User: The target is Protein LURP-one-related 7 from Arabidopsis thaliana.

Target sequence: MADSETPYHPDPEDLRRIPVDLFASKKLPGLSSGDLGFADSSEHLVFILRKSSSSLKSLLDSSGVPLFSISRLHNGVWELHKGDVEKRKDLVLTVKRTSKRFSKTESEVSFAGESSENLVIKGVPFQKSCTIYSQDSIVAQTSLMYKLRQIYVGRSKFRLTIFPGSIDHSLVVAMVAIFLQG

Starting nanobody, numbered sequentially: ELQLVESGGGLVQAGGSLTVSCAASGFTFDDYAMGWSRQAPGKERELVAGITSGGSTYYADTVKGRFTISRDNAKNTLYLQMNSLKPEDTAMYYCAAEPYFGEWSDFDYWGQGTQVTVSG

Computed backbone of the complex, before any changes:
């Protein structure tokens, strides 16, 4: 029972596509209080991050269907499982901090099943700084968004840019959510 | 309701050390990112250090290597250990909390502050 999916291998045709931006915010049309939404450039929800308990969160699609559950183990390792937060099923990946130097953090993503390729996440979680690497290639990167009114409200919003590649955007969002919380 | 109460401020000589702490109540402490900000007279408020719910830290360049932020989730307490203090560190130090999801730099909740004065 090997995992037949390799999360990131650049496809030449994917390199012709443009990057996709998602905008993270707690104040979006249709978003329930307490949730973090990821929306496209037209403010249509694409993913929702919902807290179920202090150590368990759910990533949902725009219709509220559970995609993944996110959990933090007592040893600081994070796990991503398919499906409902109440019943953890297939393990998809783990994220483990591998380095912390002053404010900078590095984490490694290990996919379940047989995979020879891990991802590395680098950044400053408190400042919503996060870049996901596959070897030397950038898979995704966050940036802060500021407008006059948003600066007035604070840094509650950030942009996630997902570069062309074979990795499912929901997995990218989950990895970002994990890194920025841990 | 959420409350943040700082303590441990005082007068200290340059080169000295001081620990300030913040007792939190009224919320699930583990779920919040926490931070220390400071404001000197006539200056804008400055984020000094931050710590996520998962324990990742941030330090302003002006304090990096000298200050250490930490949290004790069992005691609902946030700490800032300040070493090698300089007169420029003189300020009112505020404990702050940010909701778990996505609001790191605009803290929703603030304490009343504790004064740290460094004589040189």
């Amino acid at each position: 029972m090997a995992d037949s999916e390799t999360p990131y291998h650049p496809d030449p045709e994917d390199l012709r596509r443009i990057p996709v931006d998602l905008f993270a915010s707690k104040k979006l049309p249709g978003l329930s209080s307490g949730d973090l939404g990821f929306a496209d450039s037209s403010e249509h929800l694409v993913f929702i991050l919902r807290k179920s308990s202090s150590s368990l969160k759910s990533l949902l699609d725009s219709s509220g269907v559970p995609l993944f559950s996110i959990s933090r183990l007592h040893n600081g390792v994070w796990e991503l499982h398919k499906g409902d937060v109440e019943k953890r099923k297939d393990l998809v990946l783990t994220v483990k901090r591998t380095s912390k130097r002053f404010s900078k953090t590095e984490s490694e993503v290990s996919f379940a099943g047989e995979s020879s390729e891990n991802l590395v996440i680098k950044g400053v979680p408190f400042q919503k700084s996060c870049t996901i690497y596959s070897q030397d290639s950038i898979v995704a990167q966050t940036s802060l968004m500021y407008k006059l009114r948003q600066i007035y409200v604070g840094r509650s919003k950030f942009r996630l840019t997902i570069f062309p590649g074979s990795i499912d955007h929901s997995l990218v969002v989950a990895m970002v959510a994990i890194f920025l919380q841990g | 309701e959420l409350q943040l109460v700082e303590s441990g401020g005082g007068l200290v000589q340059a080169g000295g050390s001081l620990t300030v702490s913040c007792a939190a109540s009224g919320f699930t402490f583990d779920d919040y990112a926490m931070g220390w900000s400071r404001q000197a007279p006539g200056k804008e408020r400055e984020l000094v250090a931050g710590i996520t719910s998962g324990g990742s830290t941030y330090y302003a360049d002006t304090v990096k290597g000298r200050f250490t932020i930490s949290r004790d989730n069992a005691k609902n307490t946030l700490y800032l250990q300040m070493n090698s203090l300089k007169p420029e560190d003189t300020a009112m130090y505020y404990c702050a909390a940010e909701p778990y999801f996505g609001e790191w730099s605009d803290f929703d909740y603030w304490g009343q502050g504790t004064q740290v004065t460094v004589s040189g």

All structures and binding effects here are computed predictions, untested by experiment.

Is complex formation favoured or disfavoured by the binder changes S53Y, G55Q and S56M?

Expert: Strongly disfavoured, in the prediction. The original CDR2 residues hydrogen-bond to target R72, R97, K100, Q181 and G182. The mutant cannot be placed reliably, perhaps because larger side chains crowd this closely fitted loop.

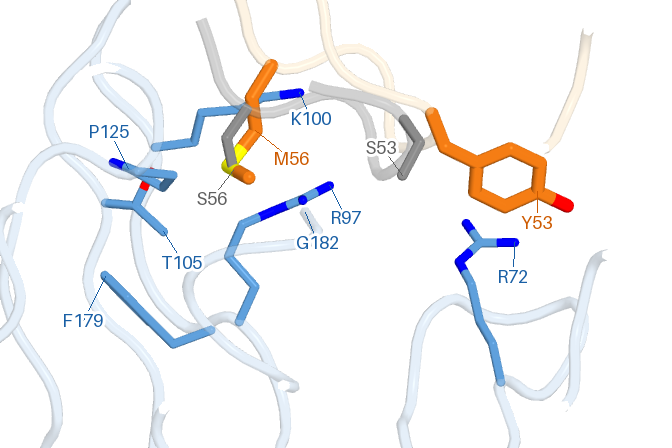
Binder S56M and S53Y near target R72, R97 and P125, with old side chains gray, new ones orange and target residues blue. The close-ups each come from a single predicted structure, whose polar contacts are dashed; the text goes by what most predictions agree on, which may be fewer bonds.

User: How do S56Q, T57Y and S105Q affect the bound state?

Expert: It is predicted to be greatly destabilised. Originally, S56 and T57 hydrogen-bond to target R97 and K100, while S105 in CDR3 rests against target R155. Again no dependable arrangement emerges, so the starting design remains the baseline.

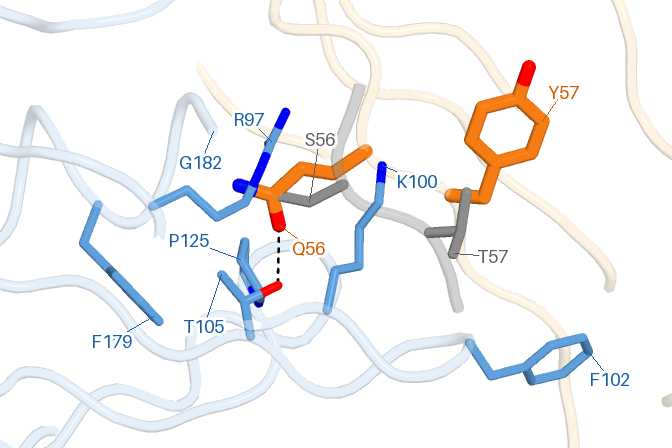
Binder S56Q and T57Y near target R97, K100 and F102.

User: What would you expect from D31S, P99R and Y100L?

Expert: Expect stronger binding, probably; this becomes the baseline. The contacts do not explain it well. CDR1 position 31 loses its salt bridge to target K51, L100 gives up tyrosine's packing on target K51 and K57, and R99 only grazes target K26. Binder T57 does gain a hydrogen bond to the target's F102 backbone.

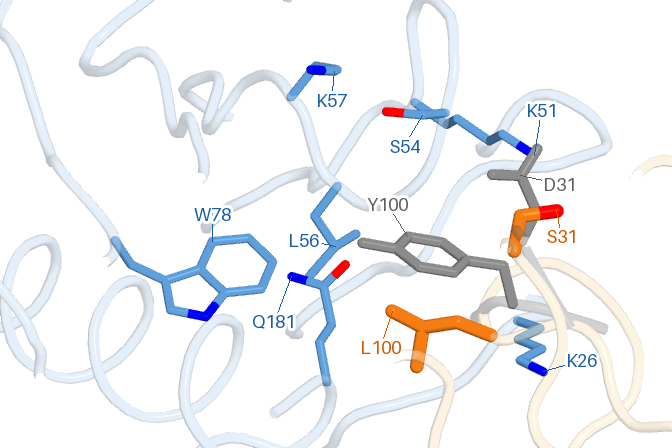
Binder Y100L and D31S near target K26, K51 and Q181.

User: True or false: S53E with F107Y weakens binding.

Expert: True, as modelled, so neither is kept. E53 gains a salt bridge to target K51, and Y107 lies against target F126 as phenylalanine does. However, binder G54 loses its backbone hydrogen bond to target R97, which may offset the new charge pair.

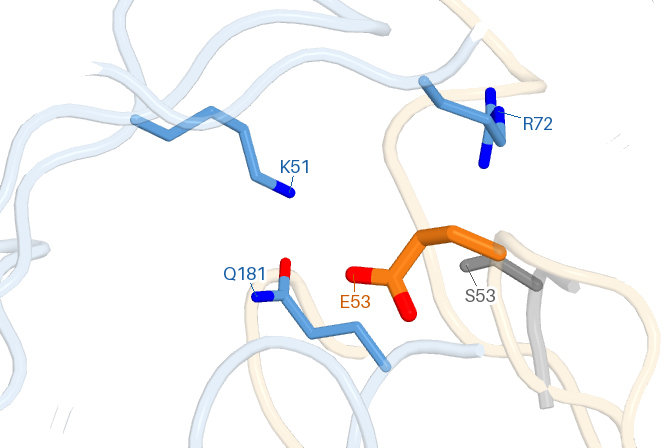
Binder S53E near target K51, R72 and Q181.

User: Do S31D and R99Q favour or disfavour complex formation?

Expert: They are predicted to favour it, and both join the baseline. Restoring D31 recovers the salt bridge to target K51, while Q99 makes a backbone hydrogen bond to target K26. A more negative binder plausibly suits these lysines.

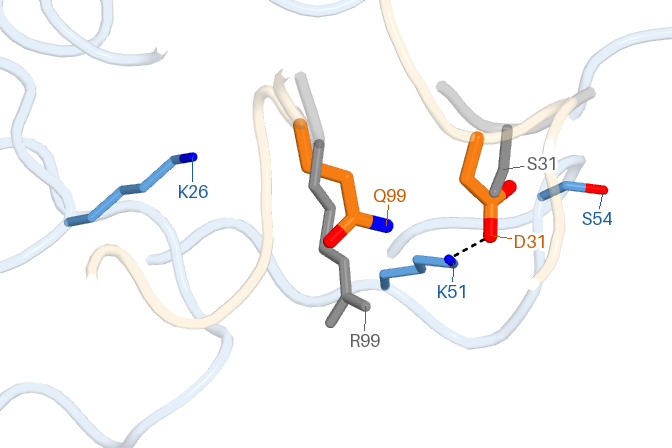
Binder S31D and R99Q near target K26, K51 and S54.

User: How would you characterise the impact of L100W on the bound state?

Expert: The modelled complex is destabilised, so L100 stays. Leucine sits against target L36 and K128, whereas tryptophan reaches more widely, including target L49, R50 and K51. But the binder shifts and D31 loses its salt bridge, possibly costing more than the added packing returns.

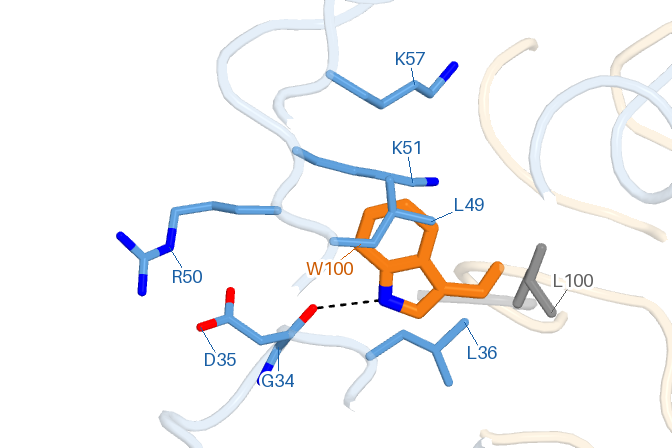
Binder L100W near target L36, L49 and K51.

User: What should happen with E98D, Q99Y and S105T?

Expert: Expect weaker binding, likely, leaving the baseline in place. CDR3 position 98 switches its salt bridge from target K128 to K26, Y99 adds packing on target G34 and K51, and position 105 stays unengaged. The binder shifts and T57 loses a hydrogen bond, but no single change can be blamed.

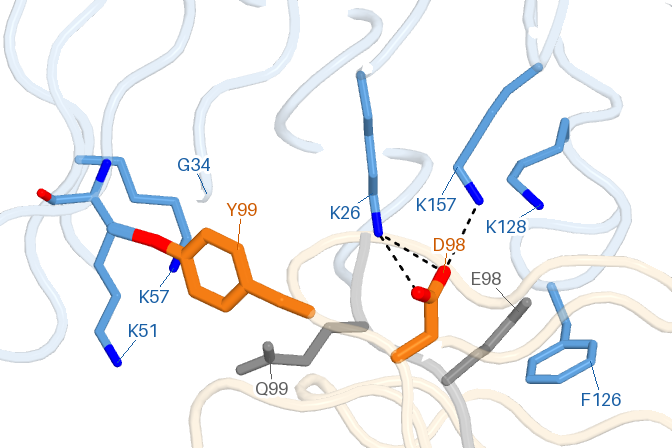
Binder E98D and Q99Y near target K26, K51 and K128.

User: True or false: S105Y makes a weaker binder.

Expert: False; predicted binding barely shifts, and S105 stays. Serine has no lasting contact, while tyrosine lies against target S25, K26, K27 and S156 and hydrogen-bonds to the target's backbone. Extra contacts need not improve a design.

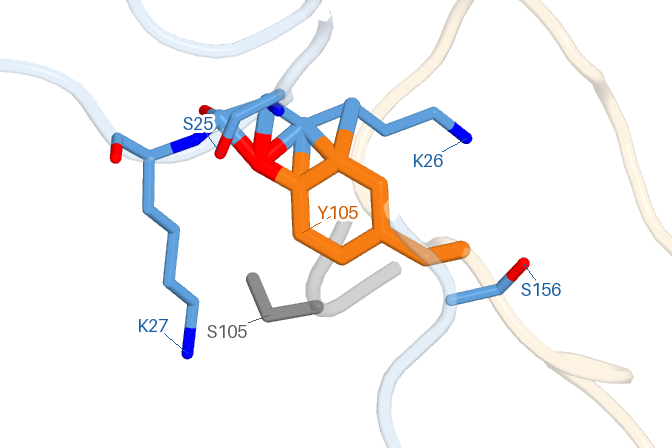
Binder S105Y near target K26, K27 and S156, with the old binder overlaid on the new pose.

User: Is complex formation favoured by Q99D, F101W and W104Y?

Expert: It is disfavoured in the prediction, and the baseline holds. Position 99 loses its backbone hydrogen bond to target K26, although W101 makes one. W101 also lacks phenylalanine's packing on target K51 and K57, and position 104 leaves target V153. Poorer CDR3 packing may be responsible.

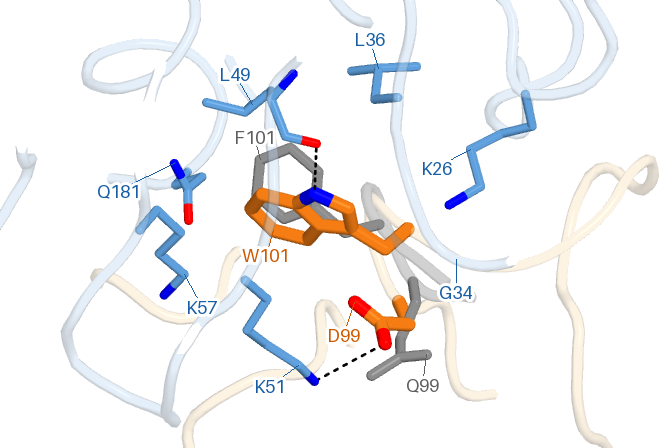
Binder F101W and Q99D near target K26, L36 and L49.

User: What do F27R, S53E and L100W do to the bound state?

Expert: They are predicted to stabilise it, giving a new baseline. The binder shifts, E53 adds salt bridges to target K57 and R72, and W100 spreads across target L36, L49, R50 and K51, this time with D31's salt bridge intact. Position 27 in CDR1 has no stable contact either way. S53E and L100W each appear in an earlier losing mutant, so their value may depend on context, or R27 may contribute indirectly.

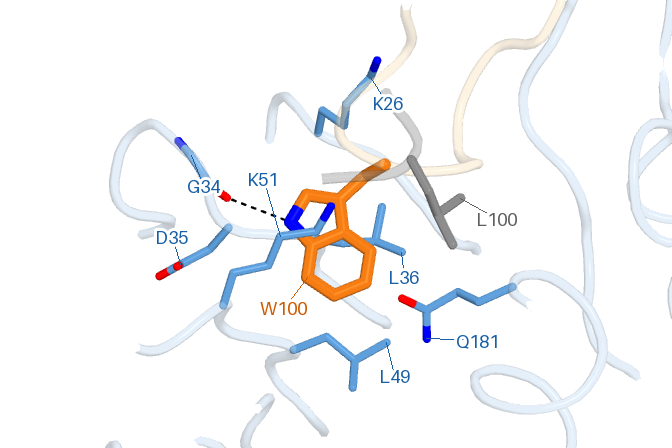
Binder L100W near target G34, L36 and L49.

User: What would you expect from E98D with W104L?

Expert: Expect roughly unchanged binding, so the baseline stands. D98 pairs with target K26 instead of K128, and L104 loses tryptophan's faint contact with target Q127 and L144.

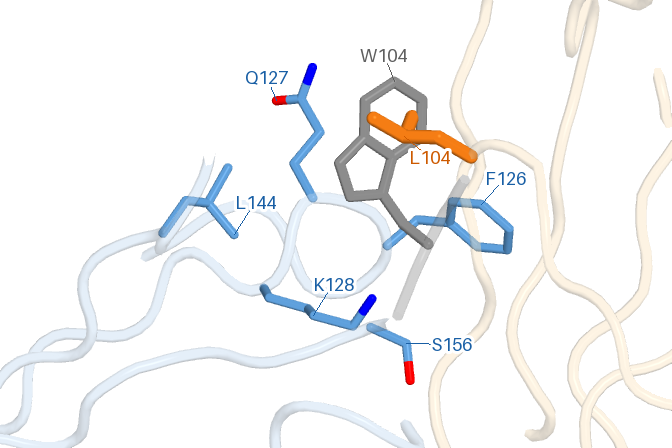
Binder W104L near target Q127 and L144.

User: True or false: R27F with W104Y weakens binding.

Expert: True, by prediction, and the pair is dropped. Neither residue at position 27 holds on to the target, and Y104 settles against target L144, which tryptophan only brushes. These contacts leave the loss unexplained.

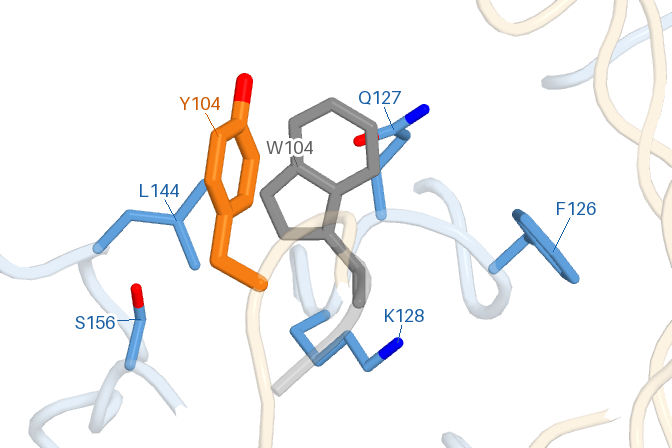
Binder W104Y near target F126, Q127 and L144.

User: Does W104Y alone favour or disfavour complex formation?

Expert: Neither; predicted formation is about the same, and W104 stays. Tyrosine adds packing on target Q127, K128 and L144 and a hydrogen bond to the Q127 backbone. This points to R27F as the previous mutant's liability, despite its lack of contacts.

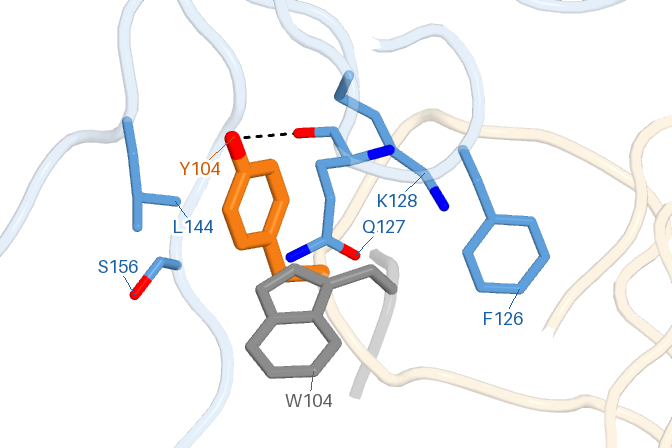
Binder W104Y near target Q127, K128 and L144.

User: How does E98D alone affect the bound state?

Expert: The modelled complex is stabilised, and D98 enters the baseline. The shorter acid trades target K128 for K26, which also gains a salt bridge from binder E103. Gathering acids around that lysine may help. The earlier mutants containing E98D show no gain, suggesting that accompanying residues matter.

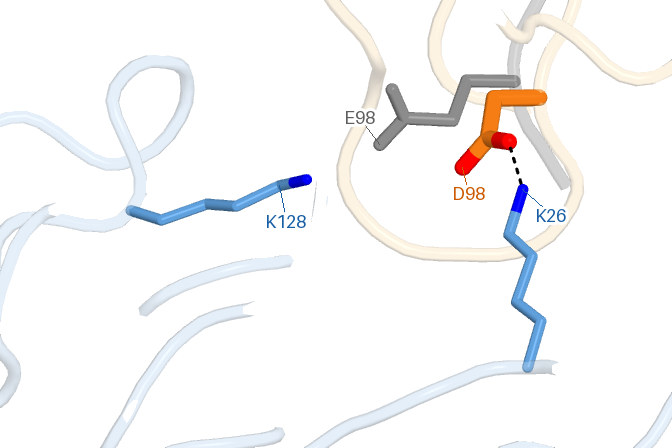
Binder E98D near target K26 and K128.

User: What should happen with D31Q, E53L and G55Q?

Expert: Expect much weaker binding; none is kept. Backbone hydrogen bonds persist at all three positions, but removing the acids eliminates their salt bridges to target K51, K57 and R72. Binder T52 also loses contact with target P125 and G182. Lost charge pairing is a likely cause, though bulk at position 55 may contribute.

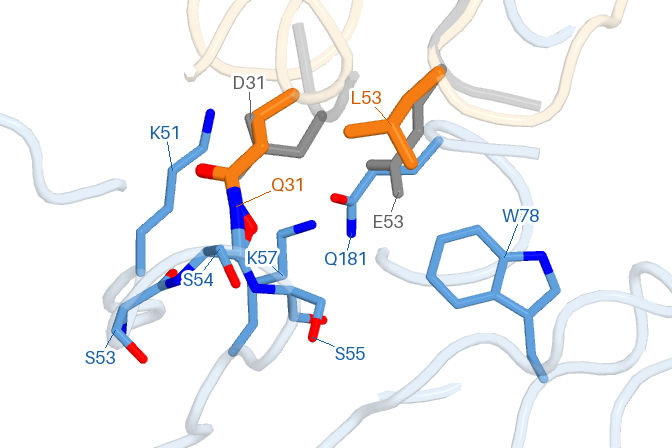
Binder E53L and D31Q near target K51, K57 and W78.

User: True or false: R27F with W104L makes a weaker binder.

Expert: True, though the predicted loss is slight, and the baseline is retained. Position 27 remains unengaged, while L104 only skims target Q127, where tryptophan packs. Binder D31 also swaps its salt bridge from target K51 to K57, and binder E53 loses its own to K57.

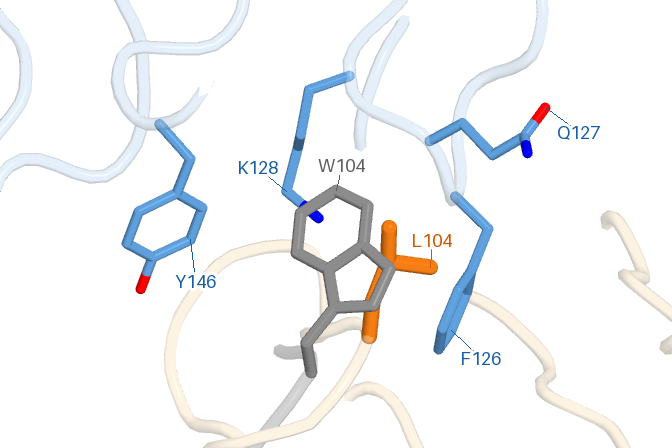
Binder W104L near target F126 and Q127.

User: Which design is best overall, and what does this target want?

Expert: The best carries F27R, S53E, E98D, P99Q and Y100W, and is predicted to bind far better than the start, with a confidently modelled interface.

Final sequence: ELQLVESGGGLVQAGGSLTVSCAASGRTFDDYAMGWSRQAPGKERELVAGITEGGSTYYADTVKGRFTISRDNAKNTLYLQMNSLKPEDTAMYYCAADQWFGEWSDFDYWGQGTQVTVSG

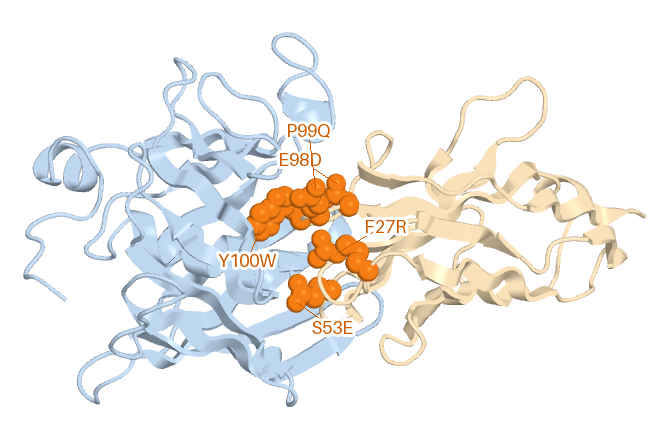
The final complex, with the target pale blue, the binder pale orange and side chains that differ from the start as orange spheres.

The predictions favour acids facing the target's basic residues: binder D31 at target K51, E53 at target K57 and R72, and D98, E103 and D108 around target K26. They also favour aromatic packing, with binder W100 and F101 around target L36, and binder Y58 and F107 on target F126. Small CDR2 residues, G54 through T57, supply hydrogen bonds, many through the backbone. R27 appears worth keeping, for reasons the contacts do not reveal.

The predictions argue against enlarging several CDR2 residues together or stripping the acids from positions 31 and 53. Tyrosine at 104 or 105 adds contacts without clear benefit, and W100 features in an improvement only alongside R27 and E53, so bulky residues are best judged together with the salt bridges around them.